Student: Which surface of the target does this binder cover? The target is the rRNA small subunit methyltransferase F RNA-binding PUA-like domain-containing protein from Nitrospirota bacterium, and the binder is a minibinder of 67 residues.
Target sequence: MLRQADPHIVLNYLSERFEIPPEPFKGYIFFETGRSIWMITSTTADPIVIKSIKMKRIEFPGIRILRKVGRHLKPTTYALQLFGHQASKHTVELSRQELTELLERGFIERANPSWQDGYIIAFYKGTVLGCLLYRGGRLKHQFPRGRTVALVKSGLY
Starting binder sequence: DRRRIRLRLQYREAYIALKNNGLVSDSQEEEFKEVAKEFLDGPDFGGDPDDPGETFIFKMQERAREQ

Predicted structure:
């Protein structure tokens, strides 16, 4: 069931974990489902569109920004593609060698004394790839099976 | 169908967000329409089935870099 969410749930997590400022989220409304938090521009969420969603004439077209994983929040790749350039904490720039190893093995050995366990935003050639799970000196990915194809088709990799 | 309408609106939401964050320019609206049509009408390009827009974003960012 779709319910409007308190924006501070999203903004506090993103600012505390990644130091992403709140200004880029001006003009968005947030909604919550059992496993996800979504956002949509106020211009798209006009009364006619909201009524059509409630009457089940259209599916909710918001962007999933966070997933609820147990008691923790996980940013979606989609959210990080849109806002991850604003981050100044818990980020990593991967070399080509590191990206190759990550995609082949599922993880790389990489540590930073300033990192806390949890999600790290991964960049390659300045482009957001998504997030990686940092724990115990390793960065692991949970990328969908089509991610490599998408990177090749985009010309990035 | 209802899924196609949702996806079209989601791609538009993604384009608006890219534009608002300076990741694409206003002059790329026609390119957005072309890419969105390709994704709505073409084969599945992979990605997260729960968040199908991520490959669309990679493609839009490629187009932005070429400008």
């Amino acid at each position: 069931m779709l319910r409007q969410a308190d924006p501070h749930i999203v903004l506090n997590y993103l600012s505390e974990r990644f130091e992403i400022p709140p200004e880029p989220f001006k003009g968005y409304i947030f909604f919550e489902t059992g496993r996800s938090i979504w956002m949509i521009t106020s211009t798209t969420a006009d009364p006619i569109v909201i009524k059509s969603i409630k009457m089940k004439r259209i599916e909710f077209p918001g962007i999933r920004i966070l997933r609820k994983v147990g008691r923790h929040l996980k940013p979606t790749t989609y959210a990080l593609q849109l806002f991850g350039h604003q981050a100044s904490k818990h980020t990593v720039e991967l070399s080509r060698q590191e990206l190759t190893e990550l995609l082949e093995r599922g993880f790389i050995e990489r540590a930073n004394p300033s990192w806390q366990d949890g999600y790290i935003i991964a960049f390659y050639k300045g482009t957001v790839l998504g997030c990686l799970l940092y724990r115990g000196g390793r960065l692991k990915h949970q990328f969908p099976r089509g991610r490599t194809v998408a990177l090749v088709k985009s010309g990035l990799y | 169908d209802r899924r196609r309408i949702r996806l079209r609106l989601q791609y538009r939401e993604a384009y608006i967000a890219l534009k608002n964050n300076g990741l694409v320019s206003d002059s790329q609206e026609e390119e957005f329409k072309e890419v969105a049509k390709e994704f709505l009408d073409g084969p599945d390009f992979g990605g997260d089935p729960d968040d199908p827009g991520e490959t669309f974003i990679f493609k839009m960012q490629e187009r932005a870099r070429e400008q």

Tutor: It covers a patch built from three neighbouring parts of the target. One is the loop from K56 to G62, which offers exposed backbone, the acidic E59 and the nonpolar P61. Next to it are strand residues such as I40, T41, I63 and R64. The third is a helix carrying T77, Y78, Q81 and L82, with F83 just beyond and the basic R147 close by. The binder lays two helices on this patch. From helix 1, R6 pairs with E59, L9 and Q10 meet P61, E13 reaches T41 and T44, and L18 rests on L82. From helix 3, E54 and I57 face Y78 and Q81. All of this, shapes and outcomes alike, is computed by a structure prediction model, and no experiment has checked it.

Student: Trial 1 combines D51→V and F58→E, both on helix 3. Could I trouble you to assess whether the pair turns this binder into a better or a worse binder?

Tutor: A better binder, by prediction, so both mutations enter the working design. Before the change, D51 forms salt bridges with the target's R64 and R67, while F58 lies against L129, R147 and L151. Afterwards V51 touches only G146, and E58 forms a salt bridge with R147. A likely reason is charge: an acidic side chain suits basic R147 better than a phenyl ring does. Still, the two mutations come together, so neither can claim the gain alone.

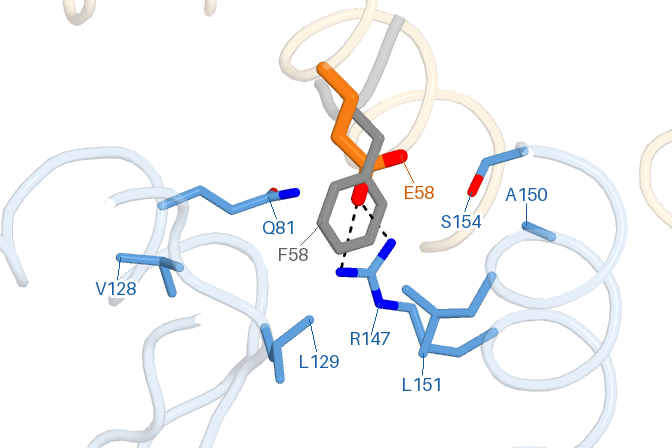
Close-up of F58→E, with the old side chain in gray, the new one in orange and target residues including L129, R147 and L151 in blue. Here and below, any dashes link polar atoms that lie close in one sampled model; the text goes by what most predictions agree on, which may be fewer bonds.

Student: Trial 2 brings L23→Q, in the loop after helix 1, and F39→L on helix 2. Would these mutations make the binder better?

Tutor: Probably, yes, and the working design now carries both. L23 sits against the target's L82 and H85. Q23 gives up that contact, and its side chain hydrogen-bonds to the backbone of Q81 instead. Position 39 has no steady contact with the target before or after. The gain may come from Q23, since an amide can satisfy exposed backbone and leucine cannot, but F39→L is not tested separately.

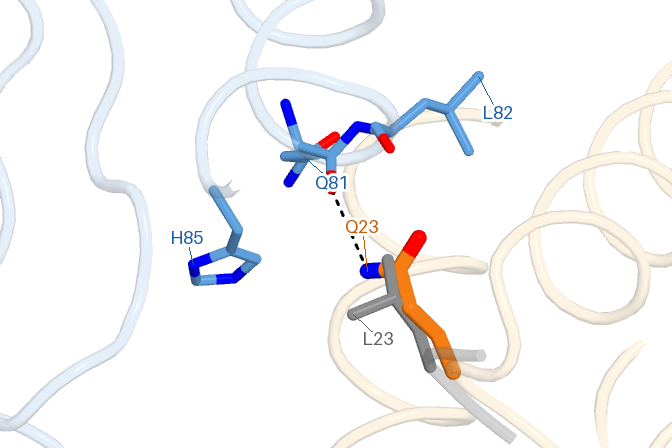
Close-up of L23→Q beside target residues Q81, L82 and H85.

Student: Trial 3 tries T55→Y and R65→T, both on helix 3. Does this variant hold on to the target more tightly?

Tutor: Seemingly not; its predicted grip loosens, and the working design stays as it was. T55 only grazes the target's A150, and Y55 does no more than that despite its larger ring. R65 has a marginal contact with T127, which T65 loses. These are small differences, and the contacts don't really explain the result.

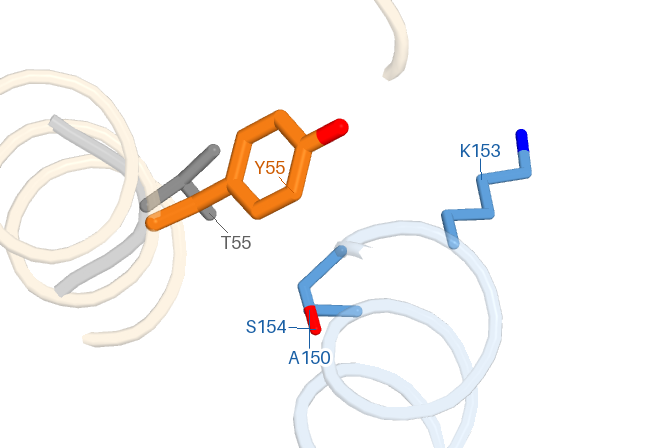
Close-up of T55→Y near target residues A150, K153 and S154.

Student: Trial 4 has R2→E at the start of helix 1 and F45→D in a loop. Is this variant predicted to bind the target more strongly?

Tutor: No, it appears to bind far more weakly, so neither mutation is kept. In the working design, R2's side chain hydrogen-bonds to the backbone of K56 and lies along E59. E2 loses both contacts and only brushes R57 and I58. F45 has just a slight contact with G146, and D45 has none. Charge is a plausible cause, because a second acid near E59 should be repelled where arginine is attracted. The part played by F45→D remains open.

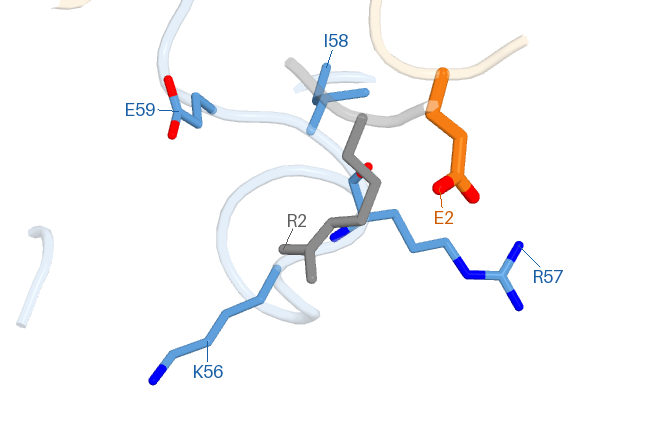
Close-up of R2→E near target residues K56, R57, I58 and E59.

Student: Trial 5 puts G53→M together with E62→A, both on helix 3. Could I trouble you to assess whether they make a better or a worse binder?

Tutor: A better binder, as modelled, and both mutations are carried forward. G53 has no side chain to offer and scarcely meets the target's Y78. M53 lies squarely against that residue. Position 62 has no steady target contact in either version. The new nonpolar contact with the tyrosine ring is the likeliest source of the gain, though E62→A comes along with it.

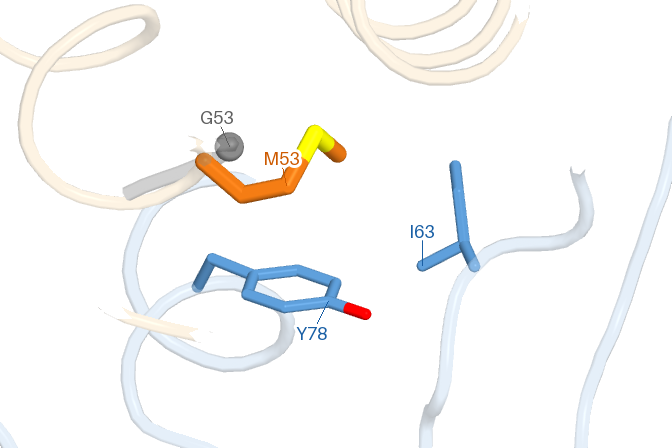
Close-up of G53→M beside target residues I63 and Y78.

Student: Trial 6 offers N20→R, near the end of helix 1, and G42→A in a loop. Would they make the binder better?

Tutor: Probably, yes, and both join the working design. N20 has only a faint contact with the target's Y28. The side chain of R20 hydrogen-bonds to the backbone of P24 and K26. Position 42 touches nothing on the target, before or after. Arginine is longer than asparagine and can form several hydrogen bonds, which may be why it does better here. G42→A can't be ruled out as a contributor.

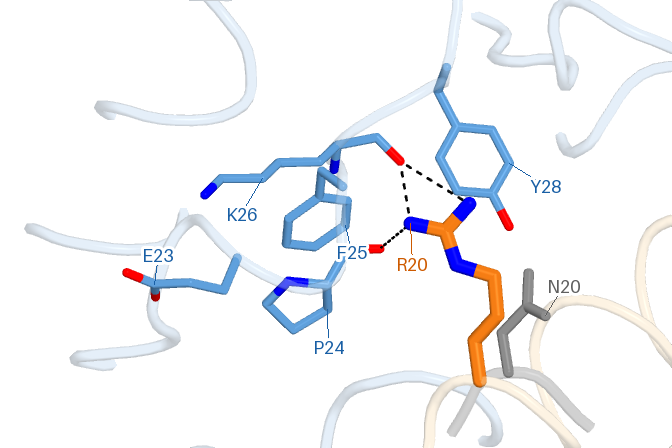
Close-up of N20→R near target residues E23, P24, F25, K26 and Y28.

Student: Trial 7 swaps M53→K and E58→D on helix 3. Does the variant hold on to the target more tightly?

Tutor: Seemingly not; its predicted grip loosens badly, and the working design is unchanged. M53's contact with Y78 disappears, and K53 only skims G146, R147 and A150. D58 keeps what E58 has, a hydrogen bond to Q81 and a salt bridge with R147. Suspicion therefore falls on M53→K, which trades a nonpolar contact for a positive charge near basic R147. The pair alone can't prove it.

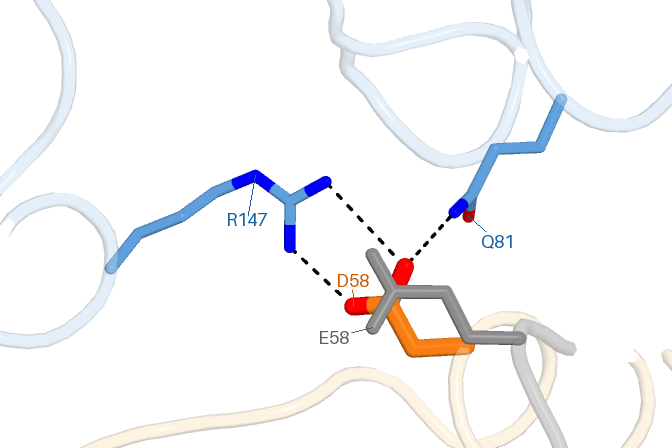
Close-up of E58→D beside target residues Q81 and R147.

Student: Trial 8 changes two neighbours on helix 1, Q10→Y and E13→A. Is this variant predicted to bind more strongly?

Tutor: No, it appears to bind far more weakly, and the working design stands. Q10 rests on the target's P61, and its side chain hydrogen-bonds to the backbone of G62. Y10 turns to W38 instead. E13 lies against I40, T41, T44 and I63 and hydrogen-bonds to both threonines and to the backbone of T41. A13 keeps only a contact with G62. The likely cost is the loss of polar groups that hydrogen-bond to this part of the target, but the trial doesn't say which position matters more.

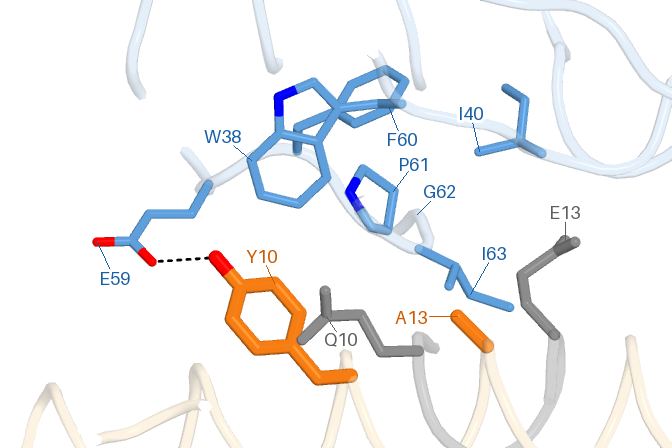
Close-up of Q10→Y and E13→A near target residues W38, P61, G62 and I63.

Student: Trial 9 is gentler: L9→I on helix 1 and D50→N at the start of helix 3. Could I trouble you to assess whether it gives a better or a worse binder?

Tutor: Neither; it stays comparable in the predictions, and the working design is left alone. I9 still sits on the target's P61, as L9 does. D50 has a salt bridge with R64 and touches Y78, while the uncharged N50 keeps only the Y78 contact. Perhaps that salt bridge adds little overall, although a small loss at one position could be hidden by a small gain at the other.

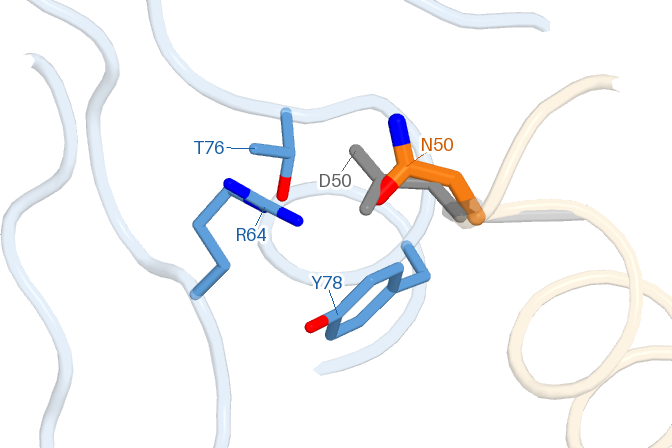
Close-up of D50→N near target residues R64, T76 and Y78.

Student: Trial 10 makes two polar positions greasy, with Q10→L on helix 1 and D48→I in a loop. Would that make the binder better?

Tutor: Probably not; it looks far worse, and neither mutation is adopted. L10 touches P61, G62 and I63, a wider nonpolar contact than Q10 has, but the hydrogen bond to the backbone of G62 is gone. I48 stays against P144, just like D48. The lost hydrogen bond is a reasonable suspect, since leucine has no polar group to replace it. That also fits the earlier tyrosine at position 10, though both trials include a second mutation.

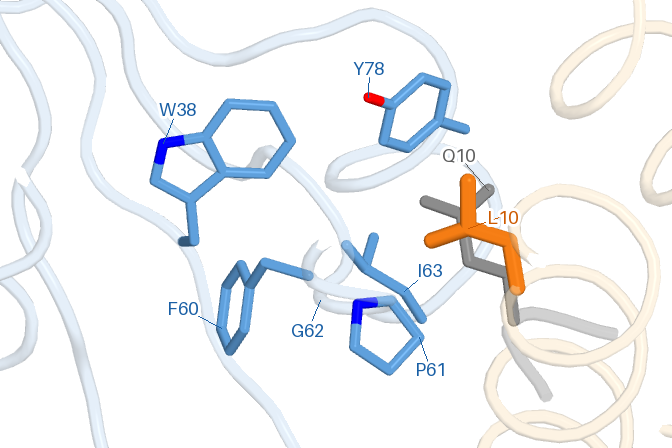
Close-up of Q10→L near target residues P61, G62 and I63.

Student: Trial 11 returns to R2→E and adds E54→W on helix 3. Does the variant hold on to the target more tightly?

Tutor: Seemingly not; its predicted grip loosens, and the working design remains. E54 touches T77 and Y78 and has a salt bridge with R147. W54 spreads over T77, Y78, P144, G146 and R147 but cannot form that salt bridge. At the other end, E2 places a negative charge near the target's E59 and loses the hydrogen bond to K56's backbone. That repulsion may outweigh tryptophan's extra contact, yet either mutation could be at fault.

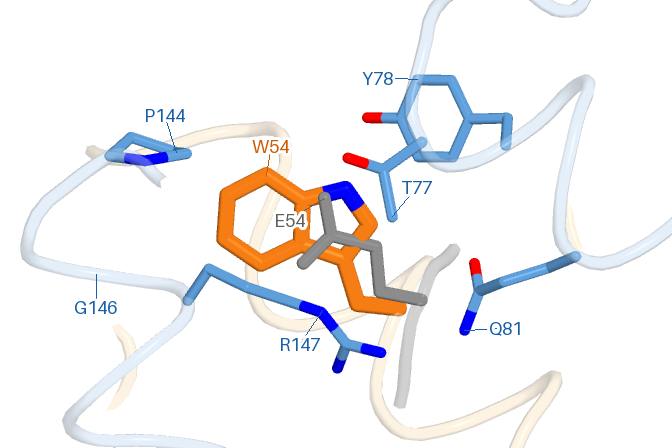
Close-up of E54→W near target residues T77, Y78, P144, G146 and R147.

Student: Trial 12 has N21→T, at the end of helix 1, and M53→F on helix 3. Is it predicted to bind more strongly?

Tutor: No, it appears to bind more weakly, and the working design carries on unaltered. N21's side chain hydrogen-bonds to the backbone of L82 and lies against F83 and H85. T21 keeps only F83. F53 still meets Y78 and adds I63, so its contacts look sound. The missing hydrogen bond at position 21 is the more visible loss, but that is an inference from a paired trial.

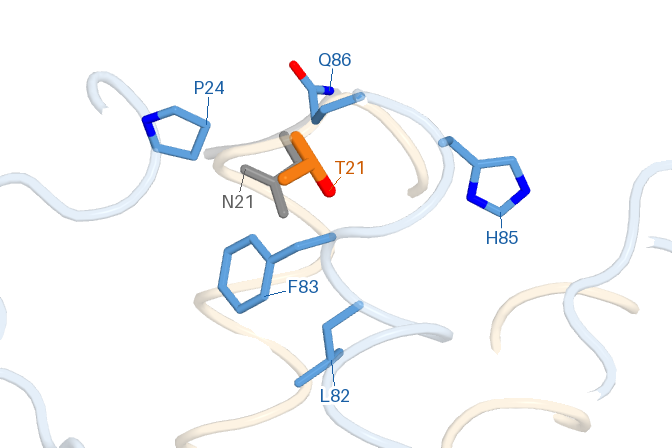
Close-up of N21→T near target residues L82, F83 and H85.

Student: Trial 13 takes R2→Q and E13→A, both on helix 1. Could I trouble you to assess whether this is a better or a worse binder?

Tutor: A worse binder, and by a wide margin in the predictions, so nothing is kept. Q2 still touches R57, and its side chain hydrogen-bonds to the backbone of R57 rather than K56. A13 keeps only I63 and loses every hydrogen bond that E13 makes to T41 and T44. Alanine has no polar group to offer those threonines, which probably hurts. E13→A now appears in two heavy losses with different partners, which strengthens the case without isolating it.

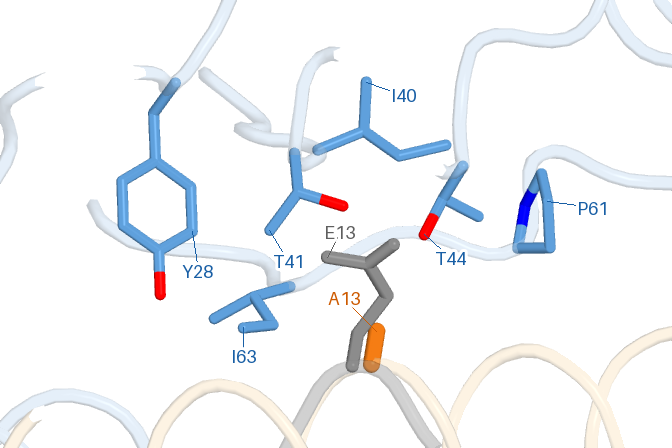
Close-up of E13→A near target residues I40, T41, T44 and I63.

Student: Trial 14 keeps the charges but changes the shapes, with R2→K and E54→D. Would these mutations make the binder better?

Tutor: Probably not; it looks unchanged, and the working design stays in place. K2's side chain still hydrogen-bonds to the backbone of K56, and it lies along E59. D54 loses the salt bridge with R147, but it keeps T77, and its side chain hydrogen-bonds to the backbone of Y78. The likely reason for the even result is that both positions retain their charge and a polar contact.

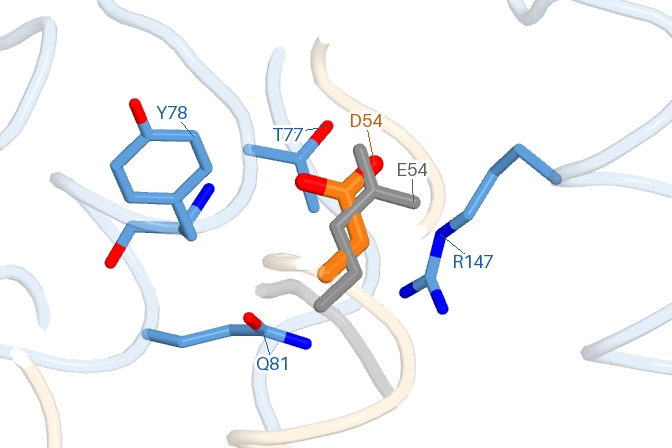
Close-up of E54→D near target residues T77, Y78, Q81 and R147.

Student: Trial 15 places L9→E and A14→I on helix 1. Does the variant hold on to the target more tightly?

Tutor: Seemingly not; its predicted grip loosens severely, and both mutations are dropped. The binder shifts on the surface, and R6 loses its contacts with F60 and P61. E9 still touches P61, while I14 moves against I63 where A14 has only a trace of contact with L82. A charged side chain is a poor match for nonpolar P61, which may contribute, but the added bulk of I14 could equally be what displaces the binder.

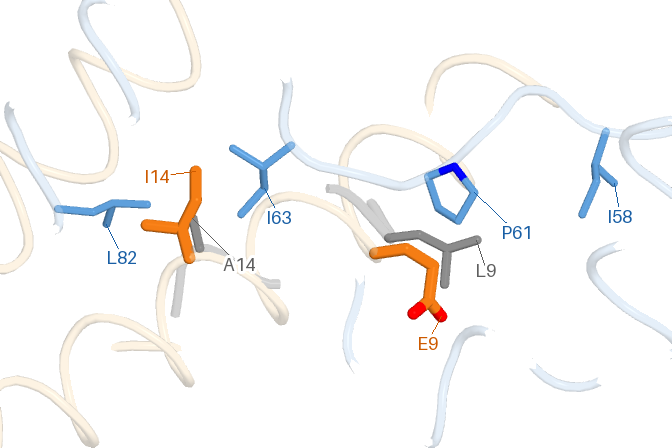
Close-up of L9→E and A14→I near target residues P61, I63 and L82.

Student: Trial 16 trims two side chains, with L18→A on helix 1 and E58→D on helix 3. Is it predicted to bind more strongly?

Tutor: No, it appears comparable, and the working design is not replaced. L18 lies on the target's L82, and A18 hardly reaches it. D58 again keeps the hydrogen bond to Q81 and the salt bridge with R147. Aspartate has the same charge as glutamate, which probably explains why position 58 tolerates it. This also makes M53→K the stronger suspect in trial 7.

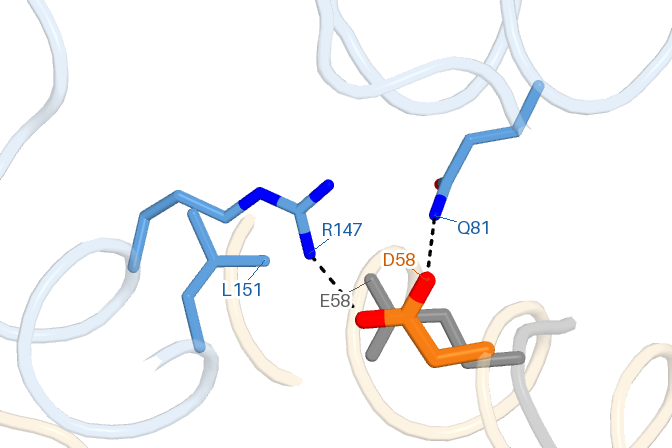
Close-up of E58→D near target residues Q81, R147 and L151.

Student: Trial 17 tests N21→I on helix 1 and E54→G on helix 3. Could I trouble you to assess whether it is a better or a worse binder?

Tutor: A worse binder, according to the predictions, so the working design holds. I21 lies against L82 and F83 but loses the side-chain hydrogen bond to L82's backbone. G54 has no side chain, so the salt bridge with R147 goes and only slight contact with Y78 and Q81 remains. Losing polar contacts at both positions is the likely cause, with no way to divide the blame.

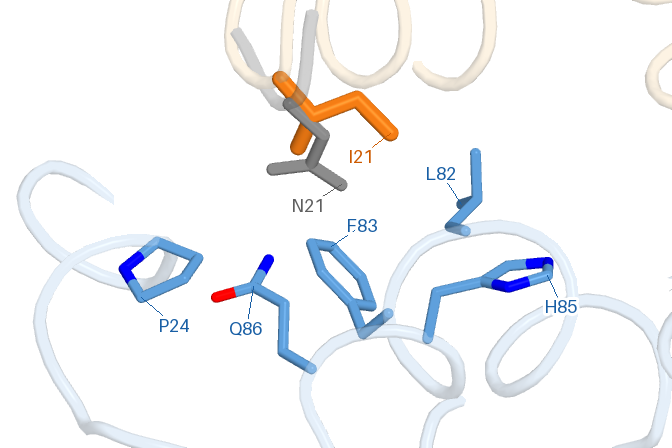
Close-up of N21→I near target residues L82, F83 and H85.

Student: So which design is the overall best?

Tutor: It is the working design as it stands after trial 6, carrying D51→V, F58→E, L23→Q, F39→L, G53→M, E62→A, N20→R and G42→A. It is predicted to be far better than the starting design, though whether it really binds is unknown.
Final binder sequence: DRRRIRLRLQYREAYIALKRNGQVSDSQEEEFKEVAKELLDAPDFGGDPDVPMETFIEKMQARAREQ

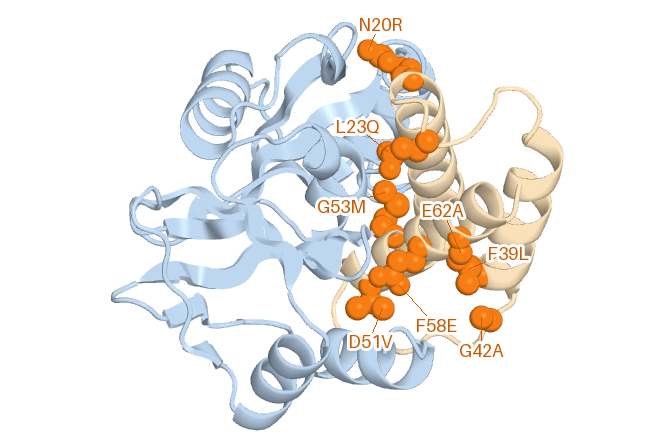
The whole final complex, with the target in pale blue, the binder in pale orange and the side chains that differ from the start as orange spheres.

Student: What does this target want from a binder, then?

Tutor: The predictions favor polar side chains on helix 1 that hydrogen-bond to the target's loops and strands. Keep glutamate at 13 for T41 and T44, and glutamine at 10 for the backbone of G62; every trial that replaces either one is far worse, though always with a second mutation. Keep asparagine at 21, where threonine and isoleucine both come with losses. Arginine at 20 looks useful for the backbone of P24 and K26. Position 2, beside E59, favors a positive charge: lysine is tolerated, while glutamate appears only in losing pairs.

On helix 3, a nonpolar side chain at 53 suits Y78. Methionine comes with a gain and lysine with a large loss, while phenylalanine remains unsettled. Near R147, an acid fits at 58, whether glutamate or aspartate, and at 54 either acid holds up where tryptophan and glycine sit in weaker variants. Position 9 wants a nonpolar residue against P61, leucine or isoleucine, and position 18 seems forgiving.

What to avoid is acid beside E59, a positive charge in place of M53, and greasy replacements for side chains that hydrogen-bond to the target, even when they touch more of the surface. Because the mutations are always paired, these remain leanings, best tested one at a time.